The target was the MftR C-terminal domain-containing protein from Actinomycetes.

Target sequence: MQAALRILDAELTAMTAGLAASGDPDSAIAGYRRFGELIDATPSLRAYQSDTMDRFVTVAAELLAERVGLSPGDPEPQIAAAALLGLWRVQFQSLRRHLATTSDPAKLHNEVTTDVRRAARLIENGLTSSWPS

Starting binder sequence: DDVDLEILFLYKPAVIYKRAFKYLLEKYNDPEIEKELKFLHGMFKKFFKDVRRKNYSKEDIEKVKKRIVRHFGLEDELED

Here is the predicted structure of the unmutated complex.
């Protein structure tokens, strides 16, 4: 959990710092919004992203299983890997959504971090206890 | 302990976004779109290089890179 959150925060911080340093922040924000729209409009890229995500989940499951002495095919490393890599998707979608309503880099950072931590708390509660009763 | 997972999570967006930027820049021949995408791509490349260089040993990086490549052969995406 913390490994994923550290990298996600570093990515978000680099992005918001880049927006703050831009000579034209409105253009930078419009460009980020357009990037998301162009990906959504490009089925081959969406398929590539989905396939690549699945492959990274496989590698993450192997690493997680090794740490706890399980098989990569066991349900615990499988669901943990998928959920942790899913946090990156949550951050990307949260960023696109909040960019539509603000261009203040500090406010943007706070709003996206809040969304990601909500998702991480849900995952952590599920991973540290049995399935929701 | 978590170093391998951190490096893996770093390489996931690197692989996905590198291909997306390359494809979209080749597909769209609009100066405004090109300027916007090149700025974002440069910002992302700087992030990846800075985080990798500052936080992880070459040995740990290579260990995770080899695992990624052996699993699904994404060498071109990892060359940066």
């Amino acid at each position: 959990m913390q490994a994923a959150l550290r990298i996600l925060d570093a990515e978000l911080t680099a992005m918001t710092a880049g927006l703050a340093a831009s000579g034209d922040p409105d253009s930078a924000i419009a460009g980020y919004r357009r990037f998301g729209e162009l990906i959504d409009a490009t089925p081959s890229l969406r398929a590539y992203q989905s396939d690549t995500m699945d492959r990274f989940v496989t590698v993450a499951a192997e690493l997680l299983a090794e740490r706890v002495g399980l098989s990569p095919g066991d349900p615990e490393p499988q669901i943990a890997a998928a959920a942790l890599l899913g946090l990156w998707r949550v951050q990307f979608q949260s960023l696109r959504r909040h960019l539509a309503t603000t261009s203040d880099p500090a406010k943007l950072h706070n709003e996206v971090t809040t969304d990601v931590r909500r998702a991480a708390r849900l995952i952590e509660n599920g991973l540290t206890s049995s399935w929701p009763s | 302990d978590d170093v391998d997972l951190e490096i893996l999570f770093l390489y996931k967006p690197a692989v996905i976004y590198k291909r997306a930027f390359k494809y979209l820049l080749e597909k769209y021949n609009d100066p405004e779109i090109e300027k916007e995408l090149k700025f974002l791509h440069g910002m992302f490349k700087k992030f990846f290089k800075d985080v990798r260089r500052k936080n992880y040993s070459k040995e740990d990086i290579e260990k995770v890179k080899k695992r990624i490549v052996r699993h699904f052969g994404l060498e071109d995406e990892l060359e940066d």

Target and binder were modeled together, so every structure and binding outcome here is a prediction, not a measurement.

## Trial 1

With D to E at position 1 and D to M at position 2, the binder was predicted to bind about as well as the starting design, which remained the reference. Both aspartates had formed salt bridges with target R67. E1 kept only a backbone hydrogen bond, while M2 lay against target L64 and R67. Binder D4 picked up a salt bridge to that arginine, perhaps offsetting the losses.

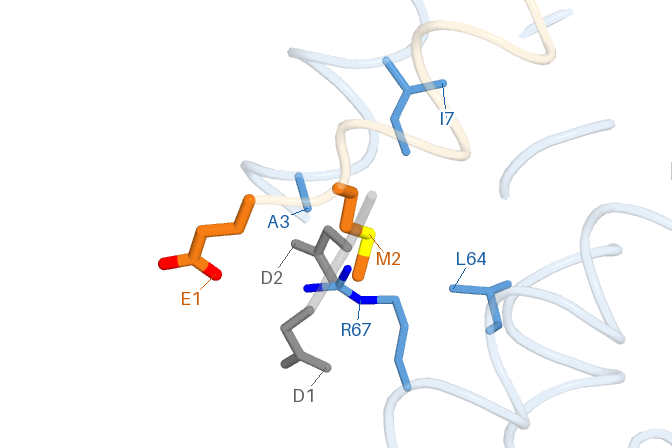
D to E at position 1 and D to M at position 2 near target L64 and R67, with old side chains gray, new ones orange and target residues blue. These views use one predicted model apiece and draw its polar contacts as dashes; the text follows the consensus of the predictions, so the two can differ.

## Trial 2

E to L at position 36 and R to E at position 67 underperformed in silico. In helix 2, L36 gave up a salt bridge to target R34 while adding contact with F35. In helix 3, the binder's R67 had paired with target E62 and E66; its replacement put negative charge beside E62. Either electrostatic change could have hurt.

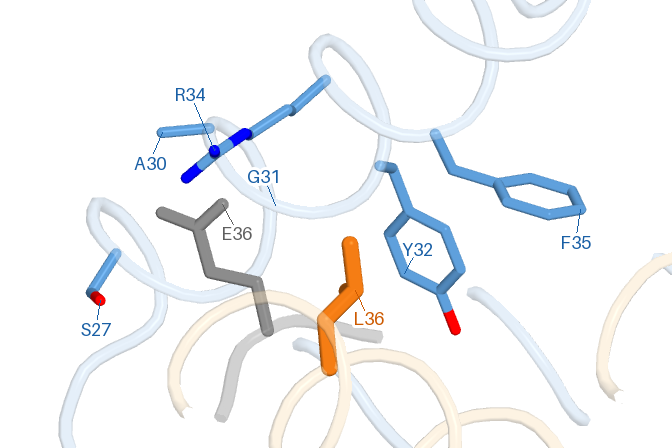
E to L at position 36, with target G31, R34 and F35.

## Trial 3

Predicted binding worsened with E to F at position 6 and R to H at position 67. The binder's E6, in helix 1, had touched target A3 and I7 and paired with R6, whereas F6 retained only I7. H67, shorter than arginine and mostly neutral, kept target L63 but lost V59 and both glutamate partners. Again, salt bridges disappeared at both sites.

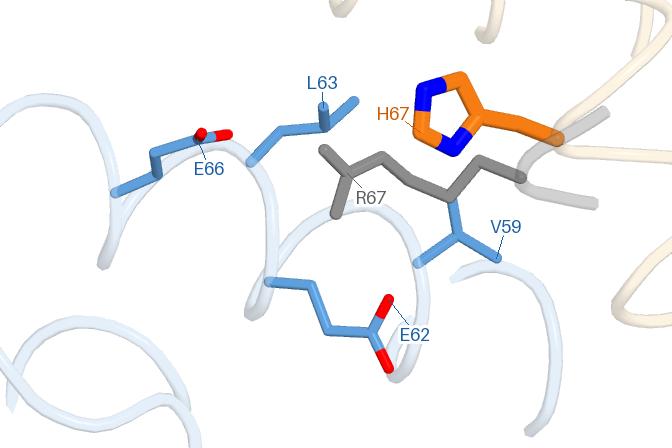
R to H at position 67, with target V59, E62, L63 and E66.

## Trial 4

K to F at position 12 and M to F at position 43 outperformed the starting design in silico, giving a new reference. The lysine in helix 1 had sat among target M53, F56, L85 and W88. F12 kept these neighbors and added T52, plausibly a gain because charge is costly to bury among nonpolar groups. In helix 2, F43 held on to target M15 and traded G18 for A14. The two contributions could not be separated.

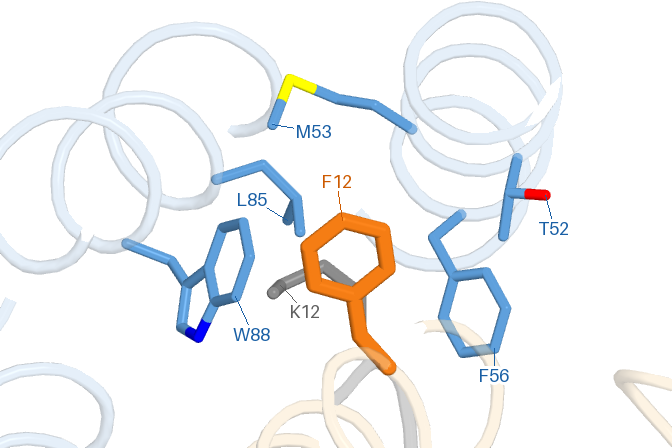
K to F at position 12, with target T52, M53, F56, L85 and W88.

## Trial 5

A variant carrying D to A at position 2 and F to K at position 47 was predicted to bind worse. D2 had rested on target A3, which alanine hardly reached. In helix 2, F47 had covered target A10, E11 and A14, but lysine kept only A14 and formed no salt bridge with E11. A broad ring probably suited this surface better.

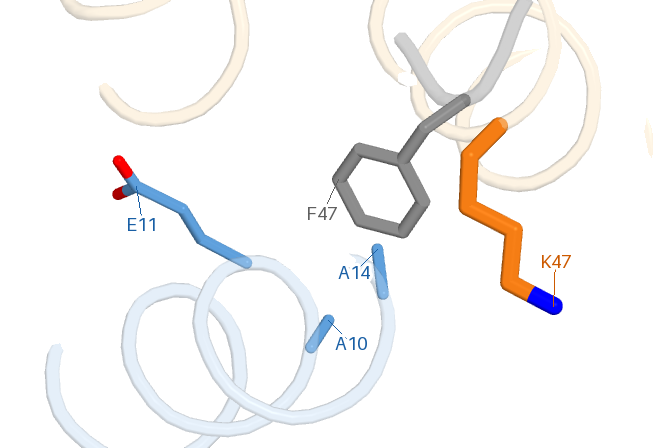
F to K at position 47, with target A10, E11 and A14.

## Trial 6

F to M at position 72 and E to D at position 77 left predicted binding essentially unchanged, and the reference stood. Both lay in the loop after helix 3. Methionine, flexible and hydrophobic, reproduced the ring's contacts with target R55, F56 and V59. Either acid at position 77 only grazed target Y48.

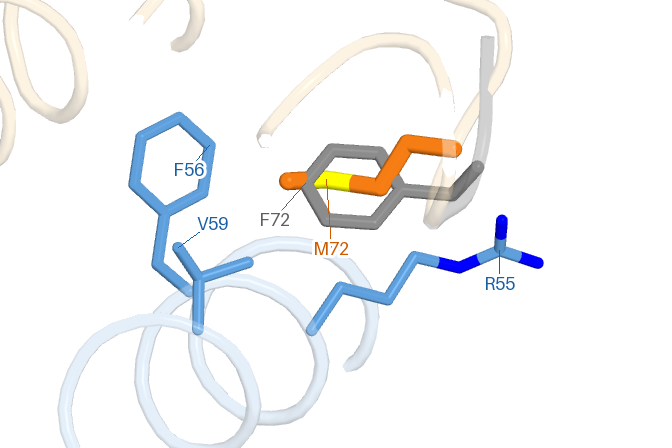
F to M at position 72, with target R55, F56 and V59.

## Trial 7

Together, F to W at position 12 and F to Y at position 21 underperformed the reference in silico. W12 remained among target M53, F56, L85 and W88 but lost T52, and neighboring helix 1 contacts shifted, suggesting that the larger ring fitted awkwardly. Farther along that helix, Y21 largely lost the contact phenylalanine had made with target F35.

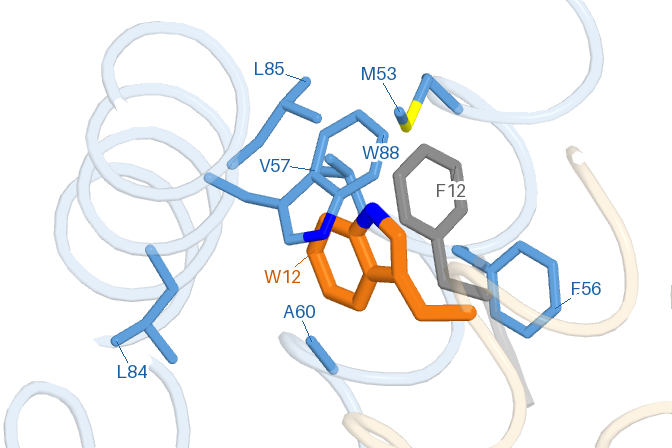
F to W at position 12, with target M53, F56, L85 and W88.

## Trial 8

The binder was predicted to bind worse after L to F at position 10 and F to L at position 48. L10 had leaned on target I7, which the bulkier ring scarcely met. Binder F48 had only brushed target E11, and leucine made no lasting contact. These small differences did not clearly explain the result.

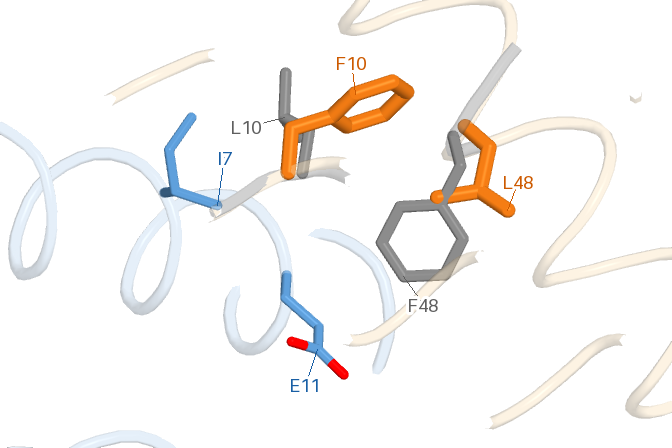
L to F at position 10 and F to L at position 48, with target I7 and E11.

## Trial 9

L to G at position 24 and F to L at position 72 lowered predicted binding. In helix 1, L24 had nestled among target F35, L38 and L45. Glycine, which lacks a side chain and tends to destabilize helices, left that patch nearly bare, and binder Y28 and L40 also lost contacts there. L72 kept target R55 and F56, gaining a backbone hydrogen bond to R55 but losing V59. The glycine seemed the likelier cause.

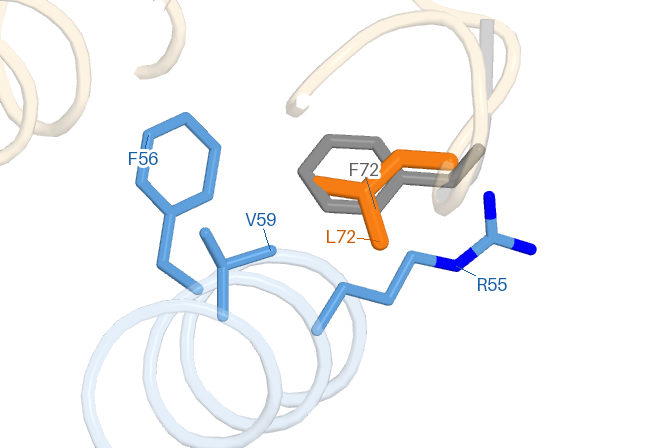
F to L at position 72, with target R55, F56 and V59.

## Trial 10

Combining I to Q at position 33 with F to M at position 72 produced a tie in silico, so neither mutation was kept. I33, in helix 2, had only skimmed target R34 and L38, while glutamine settled against L38. M72 made the same exchange as leucine in trial 9, losing target V59 and hydrogen bonding to R55, which strengthened the suspicion about that trial's glycine.

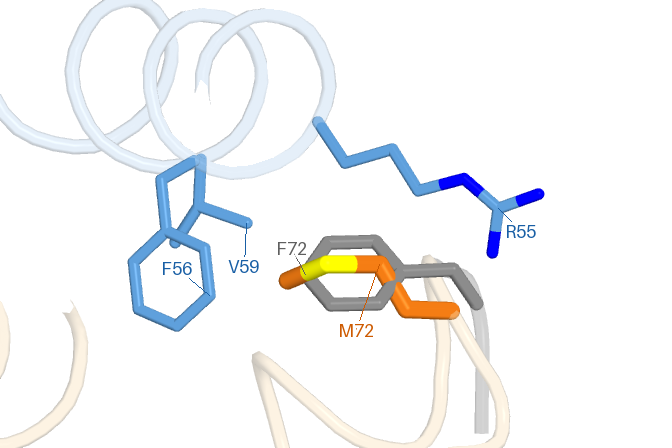
F to M at position 72, with target R55, F56 and V59.

## Trial 11

With D to L at position 2 and E to Y at position 36, the design underperformed in silico. L2 touched target A3, as aspartate had. Y36 lay against target S27 and G31 but could not replace the salt bridge to R34. That loss may have mattered, as may removing an acid from the start of helix 1, where negative charge is usually stabilizing.

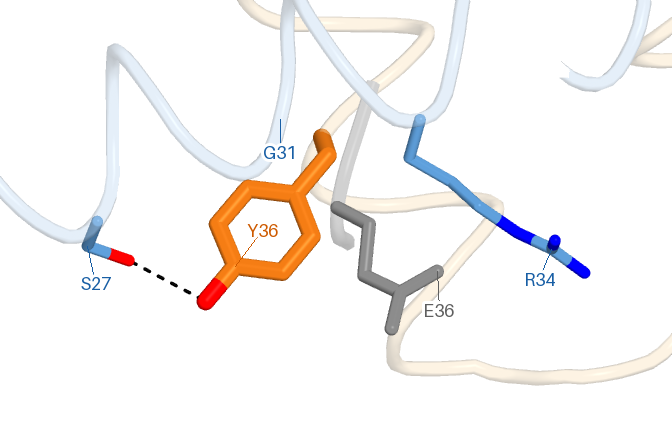
E to Y at position 36, with target S27, G31 and R34.

## Trial 12

P to Q at position 13 and L to F at position 74 were predicted to improve binding, and both entered the reference. Q13 touched target W88, as proline had, but restored a backbone NH within helix 1, which may have steadied it. Nearby, binder I16 gained contact with W88, and Y17 switched its hydrogen bond from target E11 to W88. In the final loop, F74 packed against target F56, which leucine had hardly reached. Either mutation could have helped.

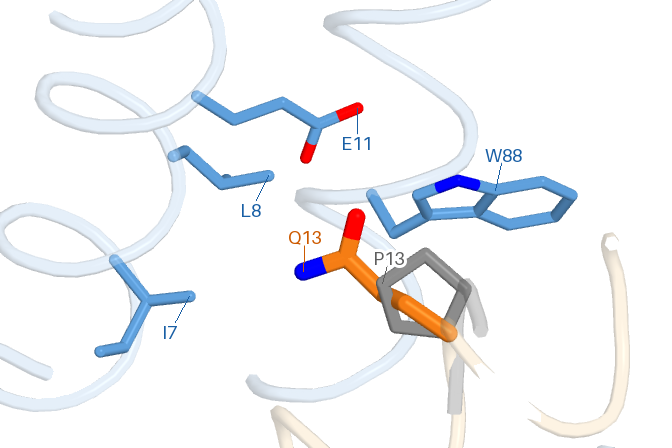
P to Q at position 13, with target I7, L8, E11 and W88.

## Trial 13

The variant with Y to E at position 23 and V to E at position 51 outperformed the reference in silico and replaced it. In helix 1, E23 preserved tyrosine's hydrogen bond to target S44 while trading contact with T42 for L45. In helix 2, V51 had made no stable contact, but E51 formed a salt bridge with target R6. This new pairing was a plausible, though untested, source of the gain.

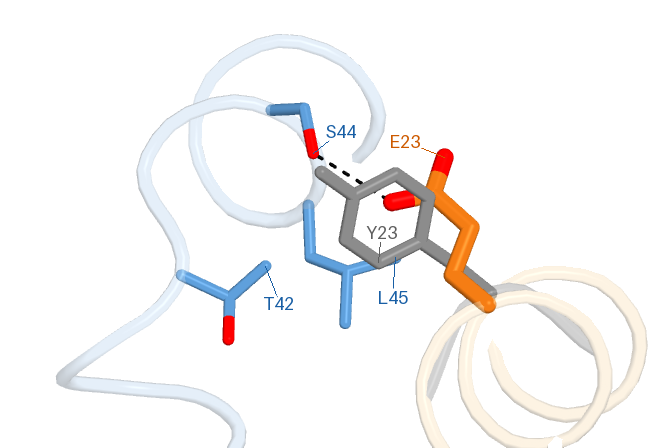
Y to E at position 23, with target T42, S44 and L45.

## Trial 14

After L to K at position 8 and L to V at position 40, the binder was predicted to bind far worse. Binder L8 had lain against target F56, V59 and A60, and L40 against target Y32 and F35. The variant could not be reliably placed on the target, so its contacts were unknown. Charge in one hydrophobic patch and a shorter, helix-disfavoring residue in another were both possible causes.

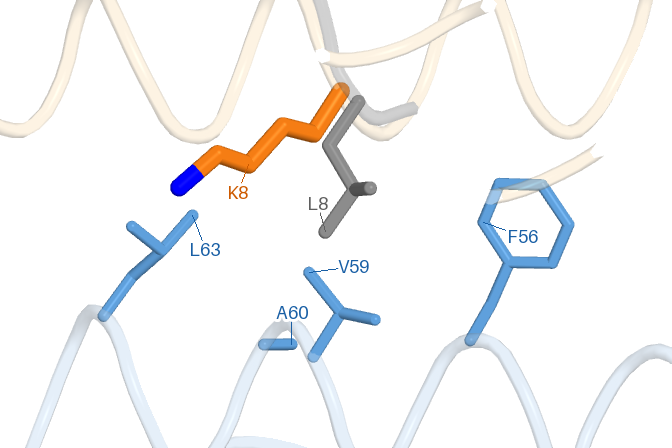
L to K at position 8, laid onto the earlier design's pose, with target F56, V59, A60 and L63.

## Trial 15

E to Y at position 36 and R to K at position 70 performed on a par with the reference in silico and were not adopted. Y36 lost the salt bridge to target R34 but packed against G31, R34 and L38. In helix 3, K70 lost arginine's pairing with target E62. Neither bridge appeared essential here, perhaps because helix 2 gained packing against target M15 and F35.

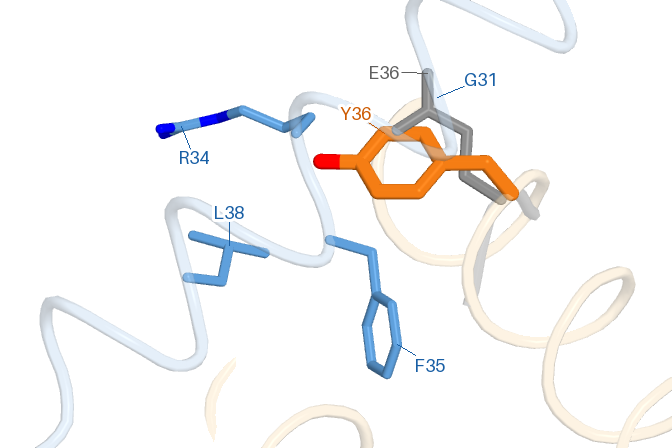
E to Y at position 36, with target G31, R34, F35 and L38.

## Trial 16

Predicted binding held level with Q to M at position 13 and F to I at position 72, leaving the reference in place. In the reference, Q13 had hydrogen bonded to target E11 and touched W88. Methionine exchanged that bond for packing against target I7, L8 and E11, while keeping W88. I72 retained target R55, F56 and V59. Wider contact brought no evident net benefit.

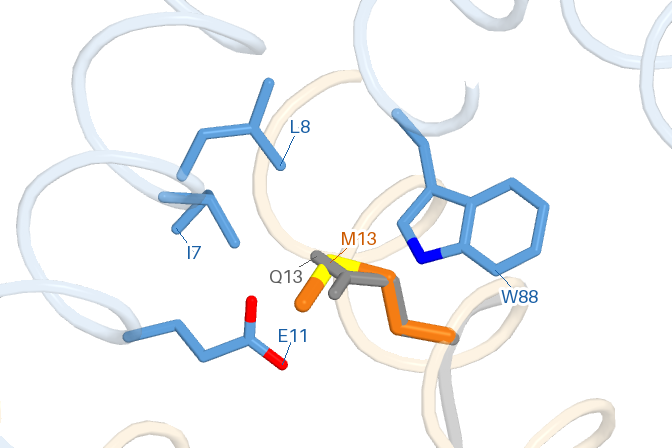
Q to M at position 13, with target I7, L8, E11 and W88.

## Trial 17

F to I at position 12 and E to I at position 23 underperformed by a wide margin in silico. I12 kept target F56 and L85 but lost T52, M53 and W88, suggesting that it underfilled the pocket. I23 still touched target L45 but could not hydrogen bond to S44, as both tyrosine and glutamate had.

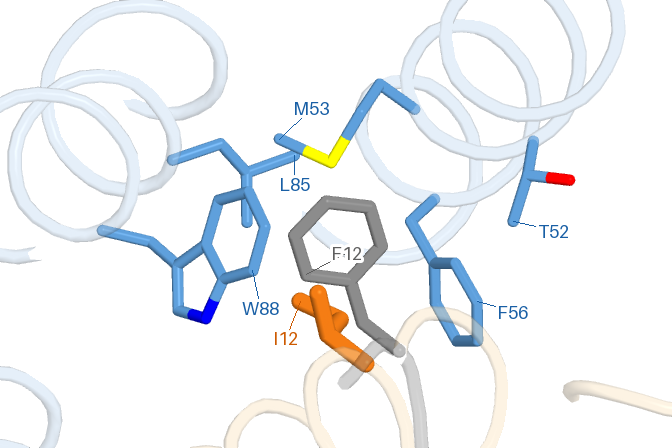
F to I at position 12, with target T52, M53, F56, L85 and W88.

## The final design

The best design came from trial 13 and combined its mutations with those of trials 4 and 12. It was predicted to bind far better than the starting design, with a confidently modeled interface.

Final binder sequence: DDVDLEILFLYFQAVIYKRAFKELLEKYNDPEIEKELKFLHGFFKKFFKDERRKNYSKEDIEKVKKRIVRHFGFEDELED

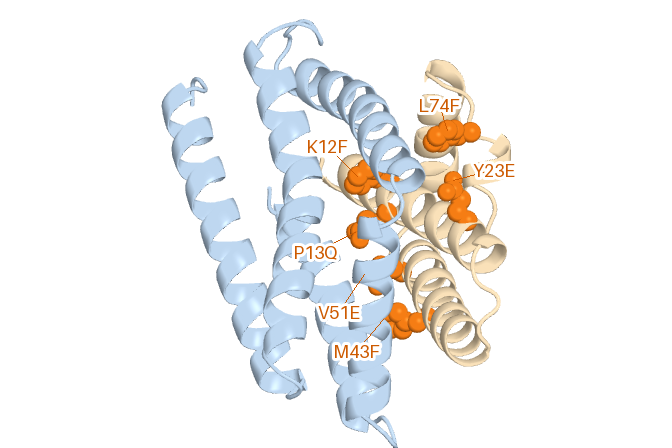
The final complex, with the target pale blue, the binder pale orange and side chains that differ from the start as orange spheres.

## What the predictions favored

Mutations came in pairs, so preferences at single positions were inferences. The predictions favored a hydrophobic face on binder helix 1: L8 and F9 against nonpolar target residues, phenylalanine at position 12 between target F56 and W88, and L24 beside target F35, L38 and L45. Helix 2 extended this surface with L40, F43 and F47. In the final loop, F74 met target F56, and position 72 tolerated phenylalanine, methionine or isoleucine. Position 13 accepted glutamine or methionine in place of proline.

Around this core, the predictions favored complementary polar groups: binder E6 and E51 for target R6, a hydrogen-bonding side chain at position 23 for target S44, and binder R67 for target E62 and E66. The salt bridges from positions 36 and 70 seemed more dispensable.

Changes to avoid, judging from the poorer predictions, included lysine at positions 8 or 47, a shorter side chain at 24 or 40, tryptophan or isoleucine at 12, and loss of the positive charge at binder position 67.